Q: The target is a DUF2285 domain-containing protein from Roseitalea: MRAYRDLAPTDEMLTGYDRRCFKLYIMLIDADDAGVPWDDSYPHLFDEPIGAHRQQAERRHRSHLHRARWMTAAGYRQLL

The starting binder is a nanobody, numbered sequentially along its chain: EVQLVESGGGLVQAGGSLRLSCVASGIGANVDAMAWYRQPPGNERDWVATILPSFTFYADSVKGRFTVSRDNAKNTLYLQMNSLEPEDTATYYCWDYTAKIWGQGTLVTVSS

Here is the predicted structure of the unmutated complex.
Amino acid sequence: MRAYRDLAPTDEMLTGYDRRCFKLYIMLIDADDAGVPWDDSYPHLFDEPIGAHRQQAERRHRSHLHRARWMTAAGYRQLL
Amino acid sequence: EVQLVESGGGLVQAGGSLRLSCVASGIGANVDAMAWYRQPPGNERDWVATILPSFTFYADSVKGRFTVSRDNAKNTLYLQMNSLEPEDTATYYCWDYTAKIWGQGTLVTVSS
């Protein structure tokens, strides 16, 4: 399976990486909206265990969720 | 004010199947973000599966054997349990992430 970056993009324009992550972004938002704890959903979203790298996993989750929220607020307009 | 009622539990032999239901009722009730948990006798409540609008995921111990589904028209969540093992014996609960409530549970007993 394709590995996810440590941090999601912060570019003002939609990136190729973002396009590969559209499904991940939707799932991140769904889980966050429902109040599912990040560490319950993380292994299933990113297809990797948290393991000994909890701080990096939390950072990866947080950055991608932040980017996912940007997609719903602004970034989606670049796909119209 | 949302209420959840589980049903469909019972006694089944190992290798058998059961389908559990969880009906959500009350003002604002829906089954968009739900989970199944189970509590084996004398043990803590364990997570079984979660269903969200865009994806569903399962505990490793039930993956491939259990399937969660829903019928939005009936506000009903289902758990199809196949290839049951004695270790699946538990009281099964549904959980509503939005309303933050549990159902009362339905007992599943799997005999050898």

A: Every structure and binding outcome here comes from computation, not measurement.

Q: Binder Ser54, in CDR2, hydrogen-bonds to target Asp30, including through the backbone. Which binds more strongly, Ser54→Tyr or the starting parent?

A: The parent is predicted to bind more strongly. The mutant has no reliable modelled pose; perhaps a large, rigid ring cannot fit while preserving those bonds.

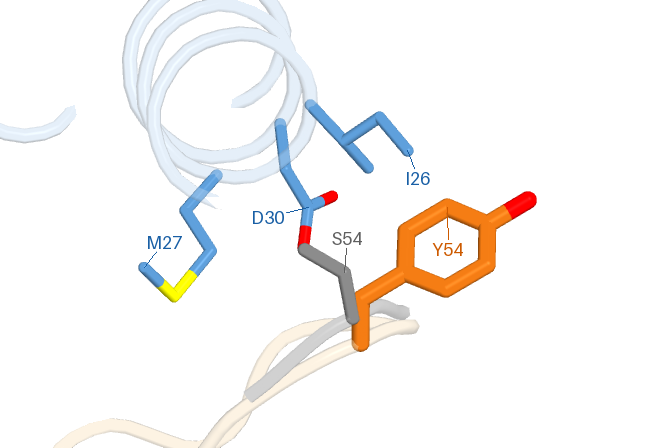
Ser54→Tyr near target Ile26, Met27 and Asp30, with the old side chain gray, the new one orange and target residues blue. These views use one predicted model apiece and draw its polar contacts as dashes; some don't hold up in repeat predictions, and the text doesn't count them.

Q: Phe57, also in CDR2, rests against target Ser41 and His44. Any binding penalty from Phe57→Tyr?

A: None; a large gain is predicted, and this becomes the parent. Tyrosine keeps both contacts, binder framework residue Trp47 now meets target His44, and binder Leu52 leaves target Asp30. The hydroxyl may suit this polar patch, though no new hydrogen bond explains the gain.

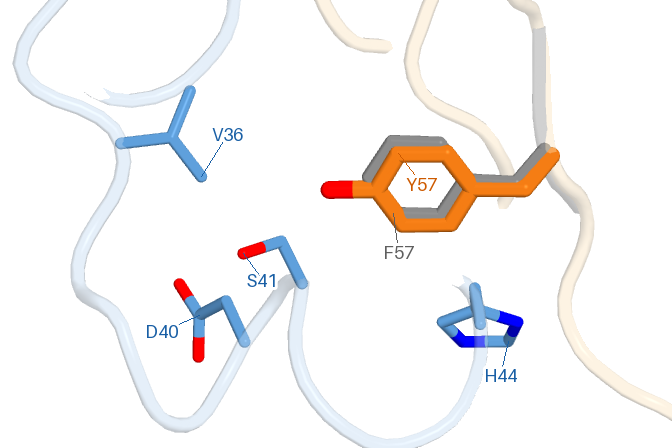
Phe57→Tyr beside target Asp40, Ser41 and His44.

Q: In CDR2, Pro53 touches target Asp30, while Tyr57 covers target Ser41 and His44. How does Pro53→Asn + Tyr57→Lys affect recognition?

A: Predicted recognition suffers badly, and no dependable pose emerges. Losing proline's rigidity, tyrosine's flat face or both could be responsible.

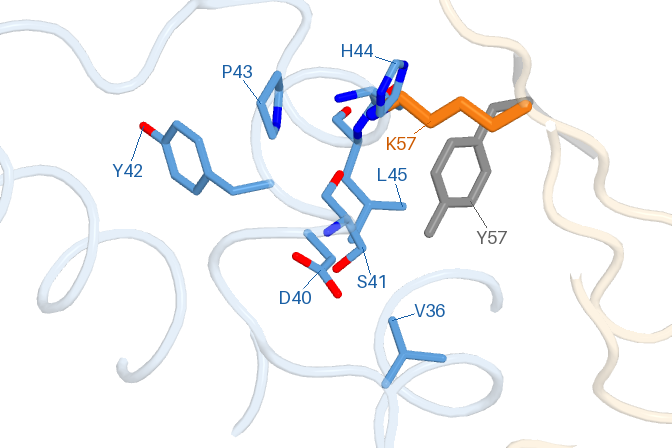
Tyr57→Lys, overlaid on the parent's pose, near target Ser41 and His44.

Q: Ser54 bonds to target Asp30, neighbouring Phe55 lies against target Met27 and Leu45, and Tyr58 grazes target His44. Is binding preserved with Ser54→His + Phe55→Tyr + Tyr58→Phe?

A: No, predicted binding is reduced. His54 keeps the Asp30 bonds and reaches target Ile26, Tyr55 adds a hydrogen bond to Met27's backbone, and Phe58 still grazes His44. Binder Leu52 trades target Val36 for Asp30. These contacts do not readily explain the loss.

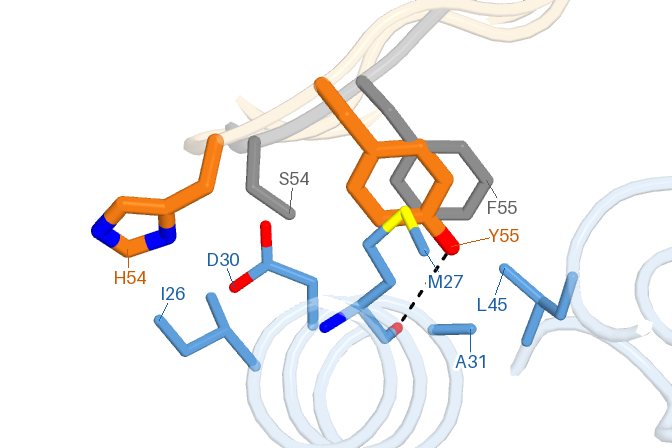
Ser54→His + Phe55→Tyr near target Ile26, Met27, Asp30 and Leu45.

Q: Tyr57 sits on target Ser41 and His44, with Tyr58 just brushing the latter. Is Tyr57→Arg + Tyr58→Val a poorer binder than the parent?

A: Yes, it is predicted to be far poorer, with no credible pose. Removing two adjacent rings probably strips support from this patch, though their contributions cannot be separated.

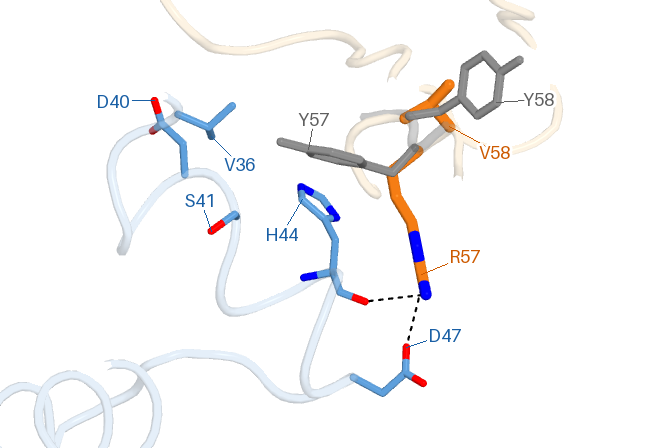
Tyr57→Arg + Tyr58→Val near target Asp40, Ser41 and His44.

Q: Ser54 bonds to target Asp30, Phe55 contacts target Met27 and Leu45, and Tyr97 in CDR3 covers target Ala34 and Val36. Imagine Ser54→Thr + Phe55→Ala + Tyr97→Asn: how would affinity compare?

A: Predicted affinity is much lower. Thr54 and Ala55 hardly reach the target, and Asn97 keeps only Ala34. The binder shifts: its Trp47 moves from target His44 to Val36, Pro37 and Asp40, and its Leu52 loses target Ala31 and Val36. Losing hydrogen bonds and hydrophobic packing together probably loosens the fit.

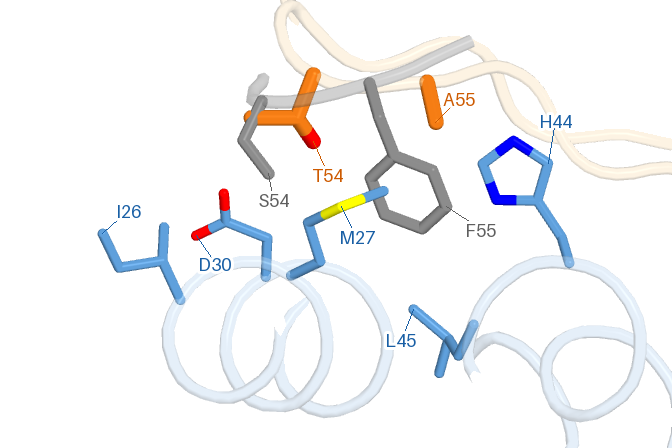
Ser54→Thr + Phe55→Ala near target Met27, Asp30 and Leu45.

Q: Rank Ser54→Phe, which replaces the serine bonded to target Asp30, against the parent. Which binds more strongly?

A: The parent, by a wide predicted margin. The mutant finds no convincing pose. As with tyrosine, a bulky ring may fit poorly, and phenylalanine's side chain offers the carboxylate no hydrogen bond.

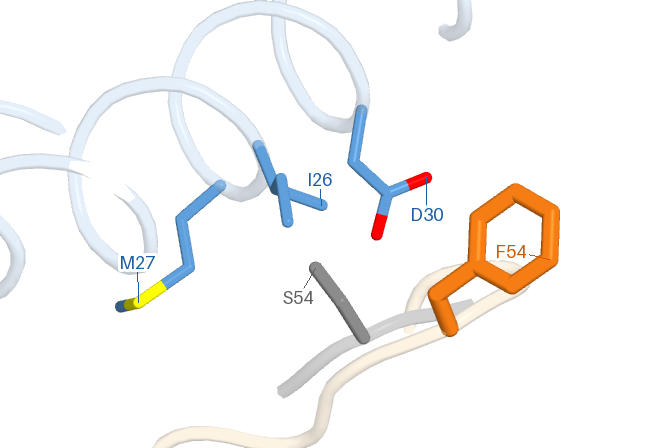
Ser54→Phe beside target Ile26, Met27 and Asp30.

Q: Tyr57 leans on target Ser41 and His44, and Tyr58 skims His44. Any penalty from Tyr57→Leu + Tyr58→Val?

A: Yes, a heavy predicted penalty, and the pose is uncertain. Hydrophobic side chains alone seem insufficient here, although the valine could share the blame.

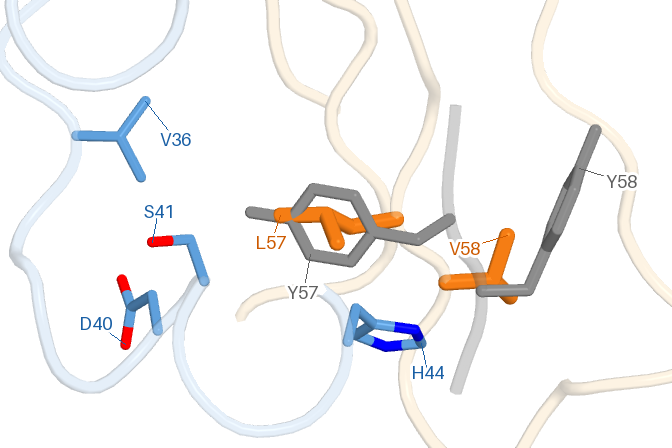
Tyr57→Leu + Tyr58→Val near target Ser41 and His44.

Q: What does Tyr57→Ser alone do to recognition, replacing the ring on target Ser41 and His44?

A: Predicted recognition suffers greatly. In a shifted pose, Ser57 hydrogen-bonds to target Asp40's backbone. Binder Tyr37 also bonds to Asp40, binder Trp47 leaves His44 for Asp40, and binder Phe55 meets target Ala31. A hydroxyl apparently cannot replace the ring's packing, even with new hydrogen bonds.

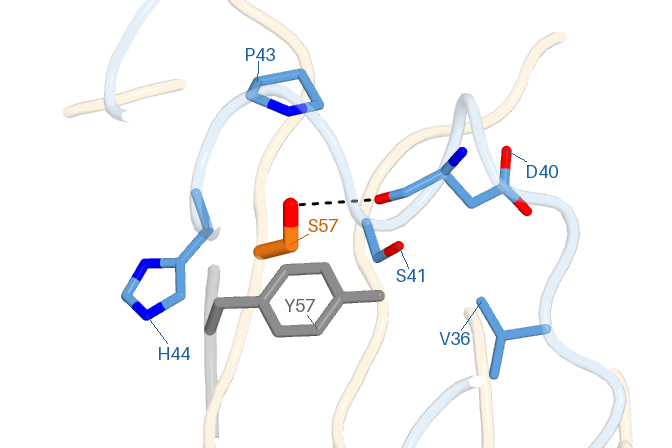
Tyr57→Ser near target Asp40, Ser41 and His44.

Q: Tyr97 lies across target Ala34 and Val36. Is binding preserved with Tyr97→Lys?

A: No, predicted binding drops sharply. The binder sits differently, with Lys97 touching target Asp33 and Ala34 but not Val36. This small nonpolar patch probably suits a ring better than a flexible, charged chain.

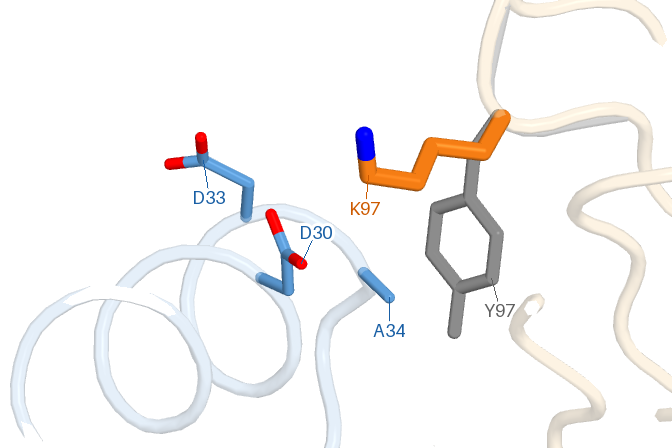
Tyr97→Lys near target Asp33 and Ala34, with the parent overlaid on the mutant's pose.

Q: Binder Ala33, in CDR1, makes only glancing contact with target Ala34. Is Ala33→Tyr a poorer binder?

A: Yes, poorer by prediction. Tyr33 packs against target Asp30 and Ala34, but binder Trp47 loses target His44, and binder Leu52 exchanges target Val36 for Asp30. The added bulk may disturb the fit elsewhere.

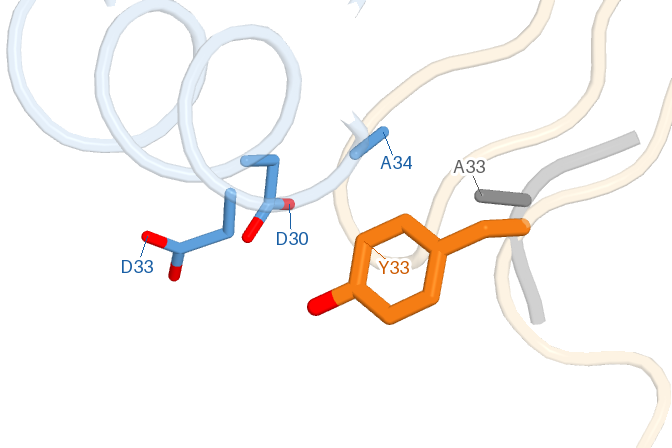
Ala33→Tyr beside target Asp30, Asp33 and Ala34.

Q: Leu52 in CDR2 touches target Ala31 and Val36, Pro53 meets target Asp30, and Tyr97 covers target Ala34 and Val36. How would affinity compare with Leu52→Arg + Pro53→Lys + Tyr97→Ile?

A: It is expected to be far lower, and no pose is trustworthy. Despite the nearby aspartate, two positive charges may suit this largely nonpolar surface poorly. Losing the proline or the ring could also matter.

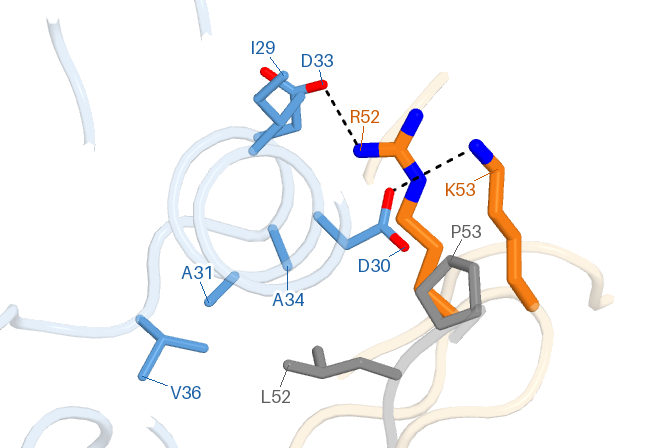
Leu52→Arg + Pro53→Lys near target Asp30, Ala31 and Val36.

Q: Ser54 bonds to target Asp30, Tyr57 rests on target Ser41 and His44, and Tyr58 brushes His44. Which ranks higher, Ser54→Ile + Tyr57→Asp + Tyr58→Phe or the parent?

A: The parent is predicted to bind far more strongly; the mutant cannot be placed reliably. Isoleucine's side chain cannot hydrogen-bond, while aspartate removes a ring and brings negative charge near target Asp40. Either could hurt.

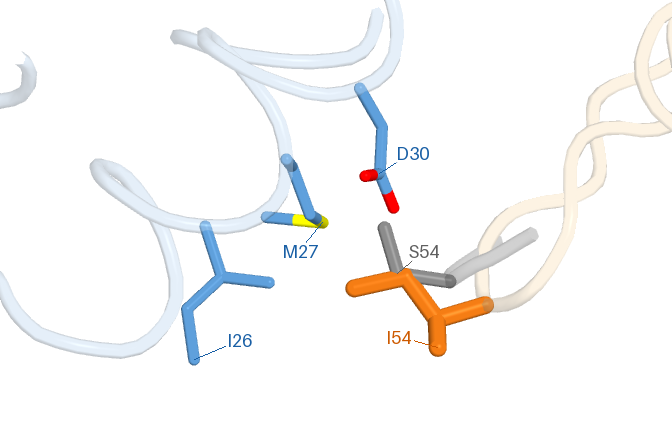
Ser54→Ile, overlaid on the parent's pose, near target Ile26, Met27 and Asp30.

Q: Phe55 nestles against target Met27 and Leu45. Any penalty from Phe55→Tyr alone?

A: Yes, a penalty is predicted. Tyr55 keeps both contacts and adds a hydrogen bond to Met27's backbone, so the contacts give no clear cause. Possibly that bond does not repay removing water from the hydroxyl.

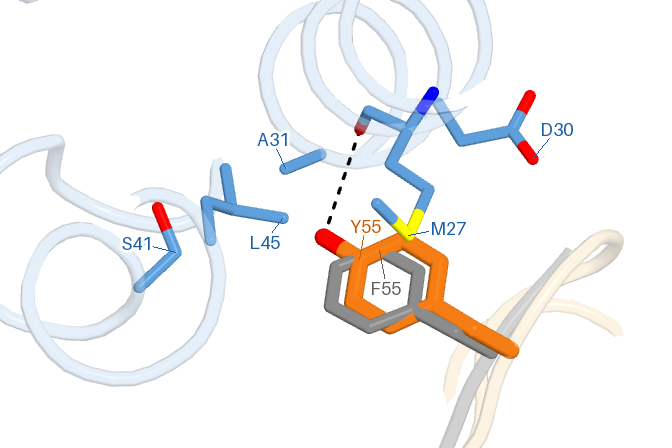
Phe55→Tyr near target Met27, Ala31 and Leu45.

Q: With Ser54 bonded to target Asp30 and Tyr57 against target Ser41 and His44, how does Ser54→His + Tyr57→Asp affect recognition?

A: Predicted recognition is much worse, with no settled pose. His54 kept the Asp30 bonds in an earlier mutant, so Asp57 is the likelier cause, though it is not isolated.

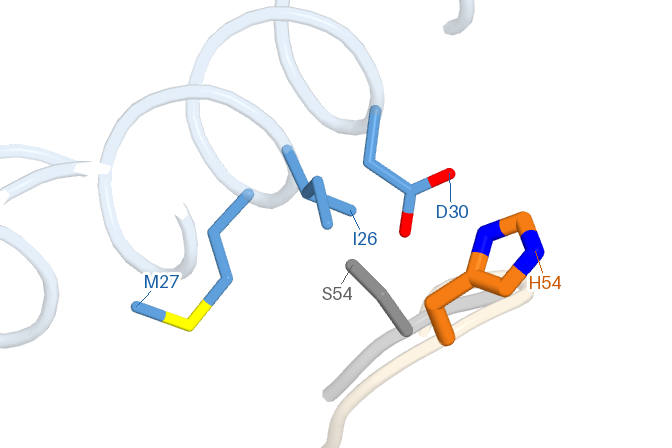
Ser54→His beside target Ile26, Met27 and Asp30.

Q: Ser54 hydrogen-bonds to target Asp30, and Phe55 touches target Met27 and Leu45. Is binding preserved with Ser54→Arg + Phe55→Trp?

A: Preserved and improved, the prediction says, making this the parent. Arg54 keeps the backbone hydrogen bond, forms a salt bridge with Asp30 and packs against target Ile26. Trp55 retains Met27 and Leu45, adds target Asp30 and His44, and hydrogen-bonds to Met27's backbone. Binder Leu52 trades target Val36 for Asp30.

A flexible, positive chain plausibly suits the aspartate, while the broader ring covers more surface. Tyr55 also bonded to Met27's backbone, so that bond alone is an unlikely explanation. Neither swap can take sole credit.

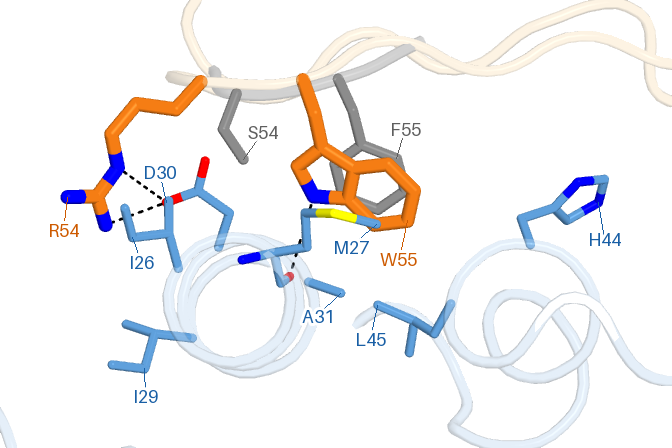
Ser54→Arg + Phe55→Trp near target Ile26, Met27, Asp30, His44 and Leu45.

Q: Ala99, in CDR3, has no lasting contact with the target. Is Ala99→Arg a poorer binder than the new parent?

A: No, it is predicted to be about equivalent, and the parent stays. Arg99 makes no consistent contact either, which probably explains the indifference.

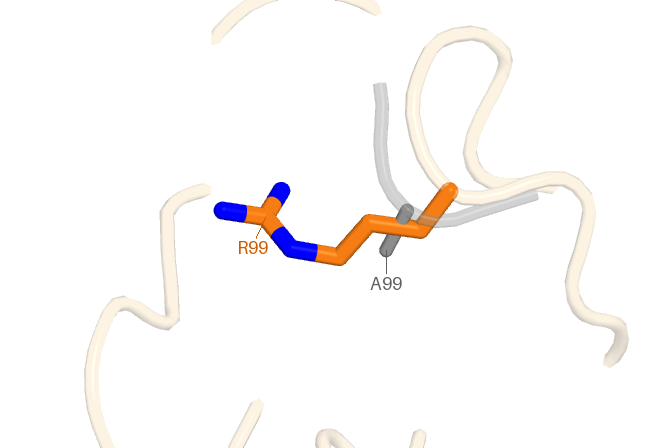
Ala99→Arg, with no target residue close enough to be drawn.

Q: Binder Asp32 in CDR1 and Ala99 make no persistent target contact, and binder Ala33 grazes target Ala34. How would affinity compare with Asp32→Asn + Ala33→Ser + Ala99→Arg?

A: Predicted affinity is higher, and all three swaps are kept. Asn32 and Arg99 still lack lasting contacts, and Ser33 only grazes Ala34, so contacts do not explain the gain. Since Arg99 alone changed little, the CDR1 swaps probably contribute, perhaps through loop shape or by removing a negative charge facing an acidic region.

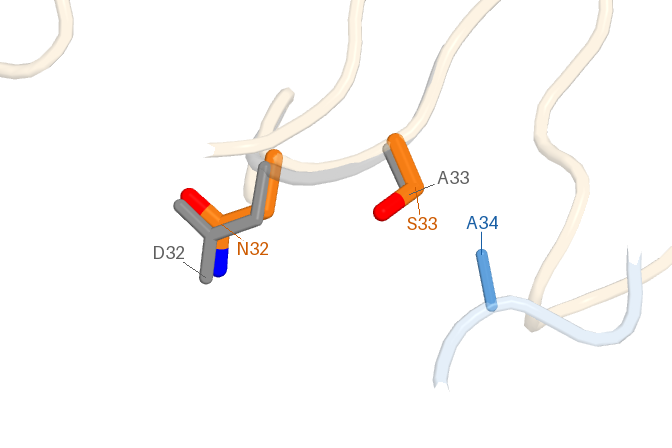
Asp32→Asn + Ala33→Ser near target Ala34.

Q: Which design is best overall?

A: That last mutant, carrying Asp32→Asn + Ala33→Ser + Ser54→Arg + Phe55→Trp + Phe57→Tyr + Ala99→Arg. Its interface is modelled confidently, and it is predicted to bind far better than the starting nanobody.

Its sequence is: EVQLVESGGGLVQAGGSLRLSCVASGIGANVNSMAWYRQPPGNERDWVATILPRWTYYADSVKGRFTVSRDNAKNTLYLQMNSLEPEDTATYYCWDYTRKIWGQGTLVTVSS

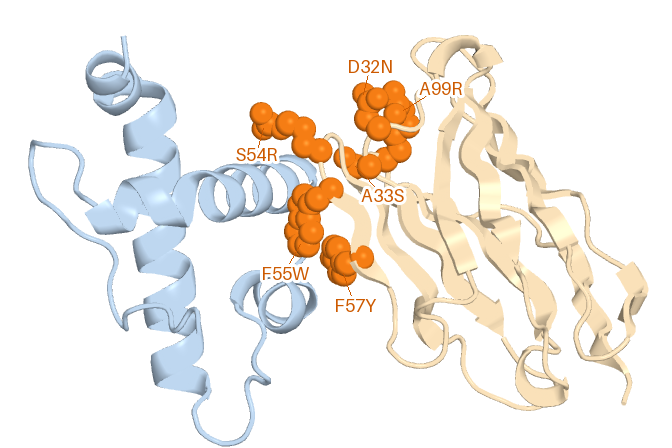
The whole final complex, with the target pale blue, the binder pale orange and side chains that differ from the start as orange spheres.

Q: What does this target want from a binder?

A: The predictions favor an interface led by CDR2 against a mostly helical surface. Binder position 57 needs an aromatic ring on target Ser41 and His44, with tyrosine preferred to phenylalanine and binder Trp47 supporting His44. Arg54 and Trp55 are favored as a pair, one matching the charge of target Asp30 and the other spanning target Met27, His44 and Leu45.

Binder Leu52 and Pro53 cover target Asp30 and Ala31, though neither was varied alone. Binder Tyr97 supplies a ring for target Ala34 and Val36. At the edge, the predictions favor a small residue at binder position 33, with serine and Asn32 part of the best combination.

They disfavor losing the ring at binder position 57 or 97, phenylalanine or tyrosine at 54, and tyrosine at 33 or 55. An extra contact or hydrogen bond is not enough by itself, since several mutants gain one and are still predicted to bind more weakly.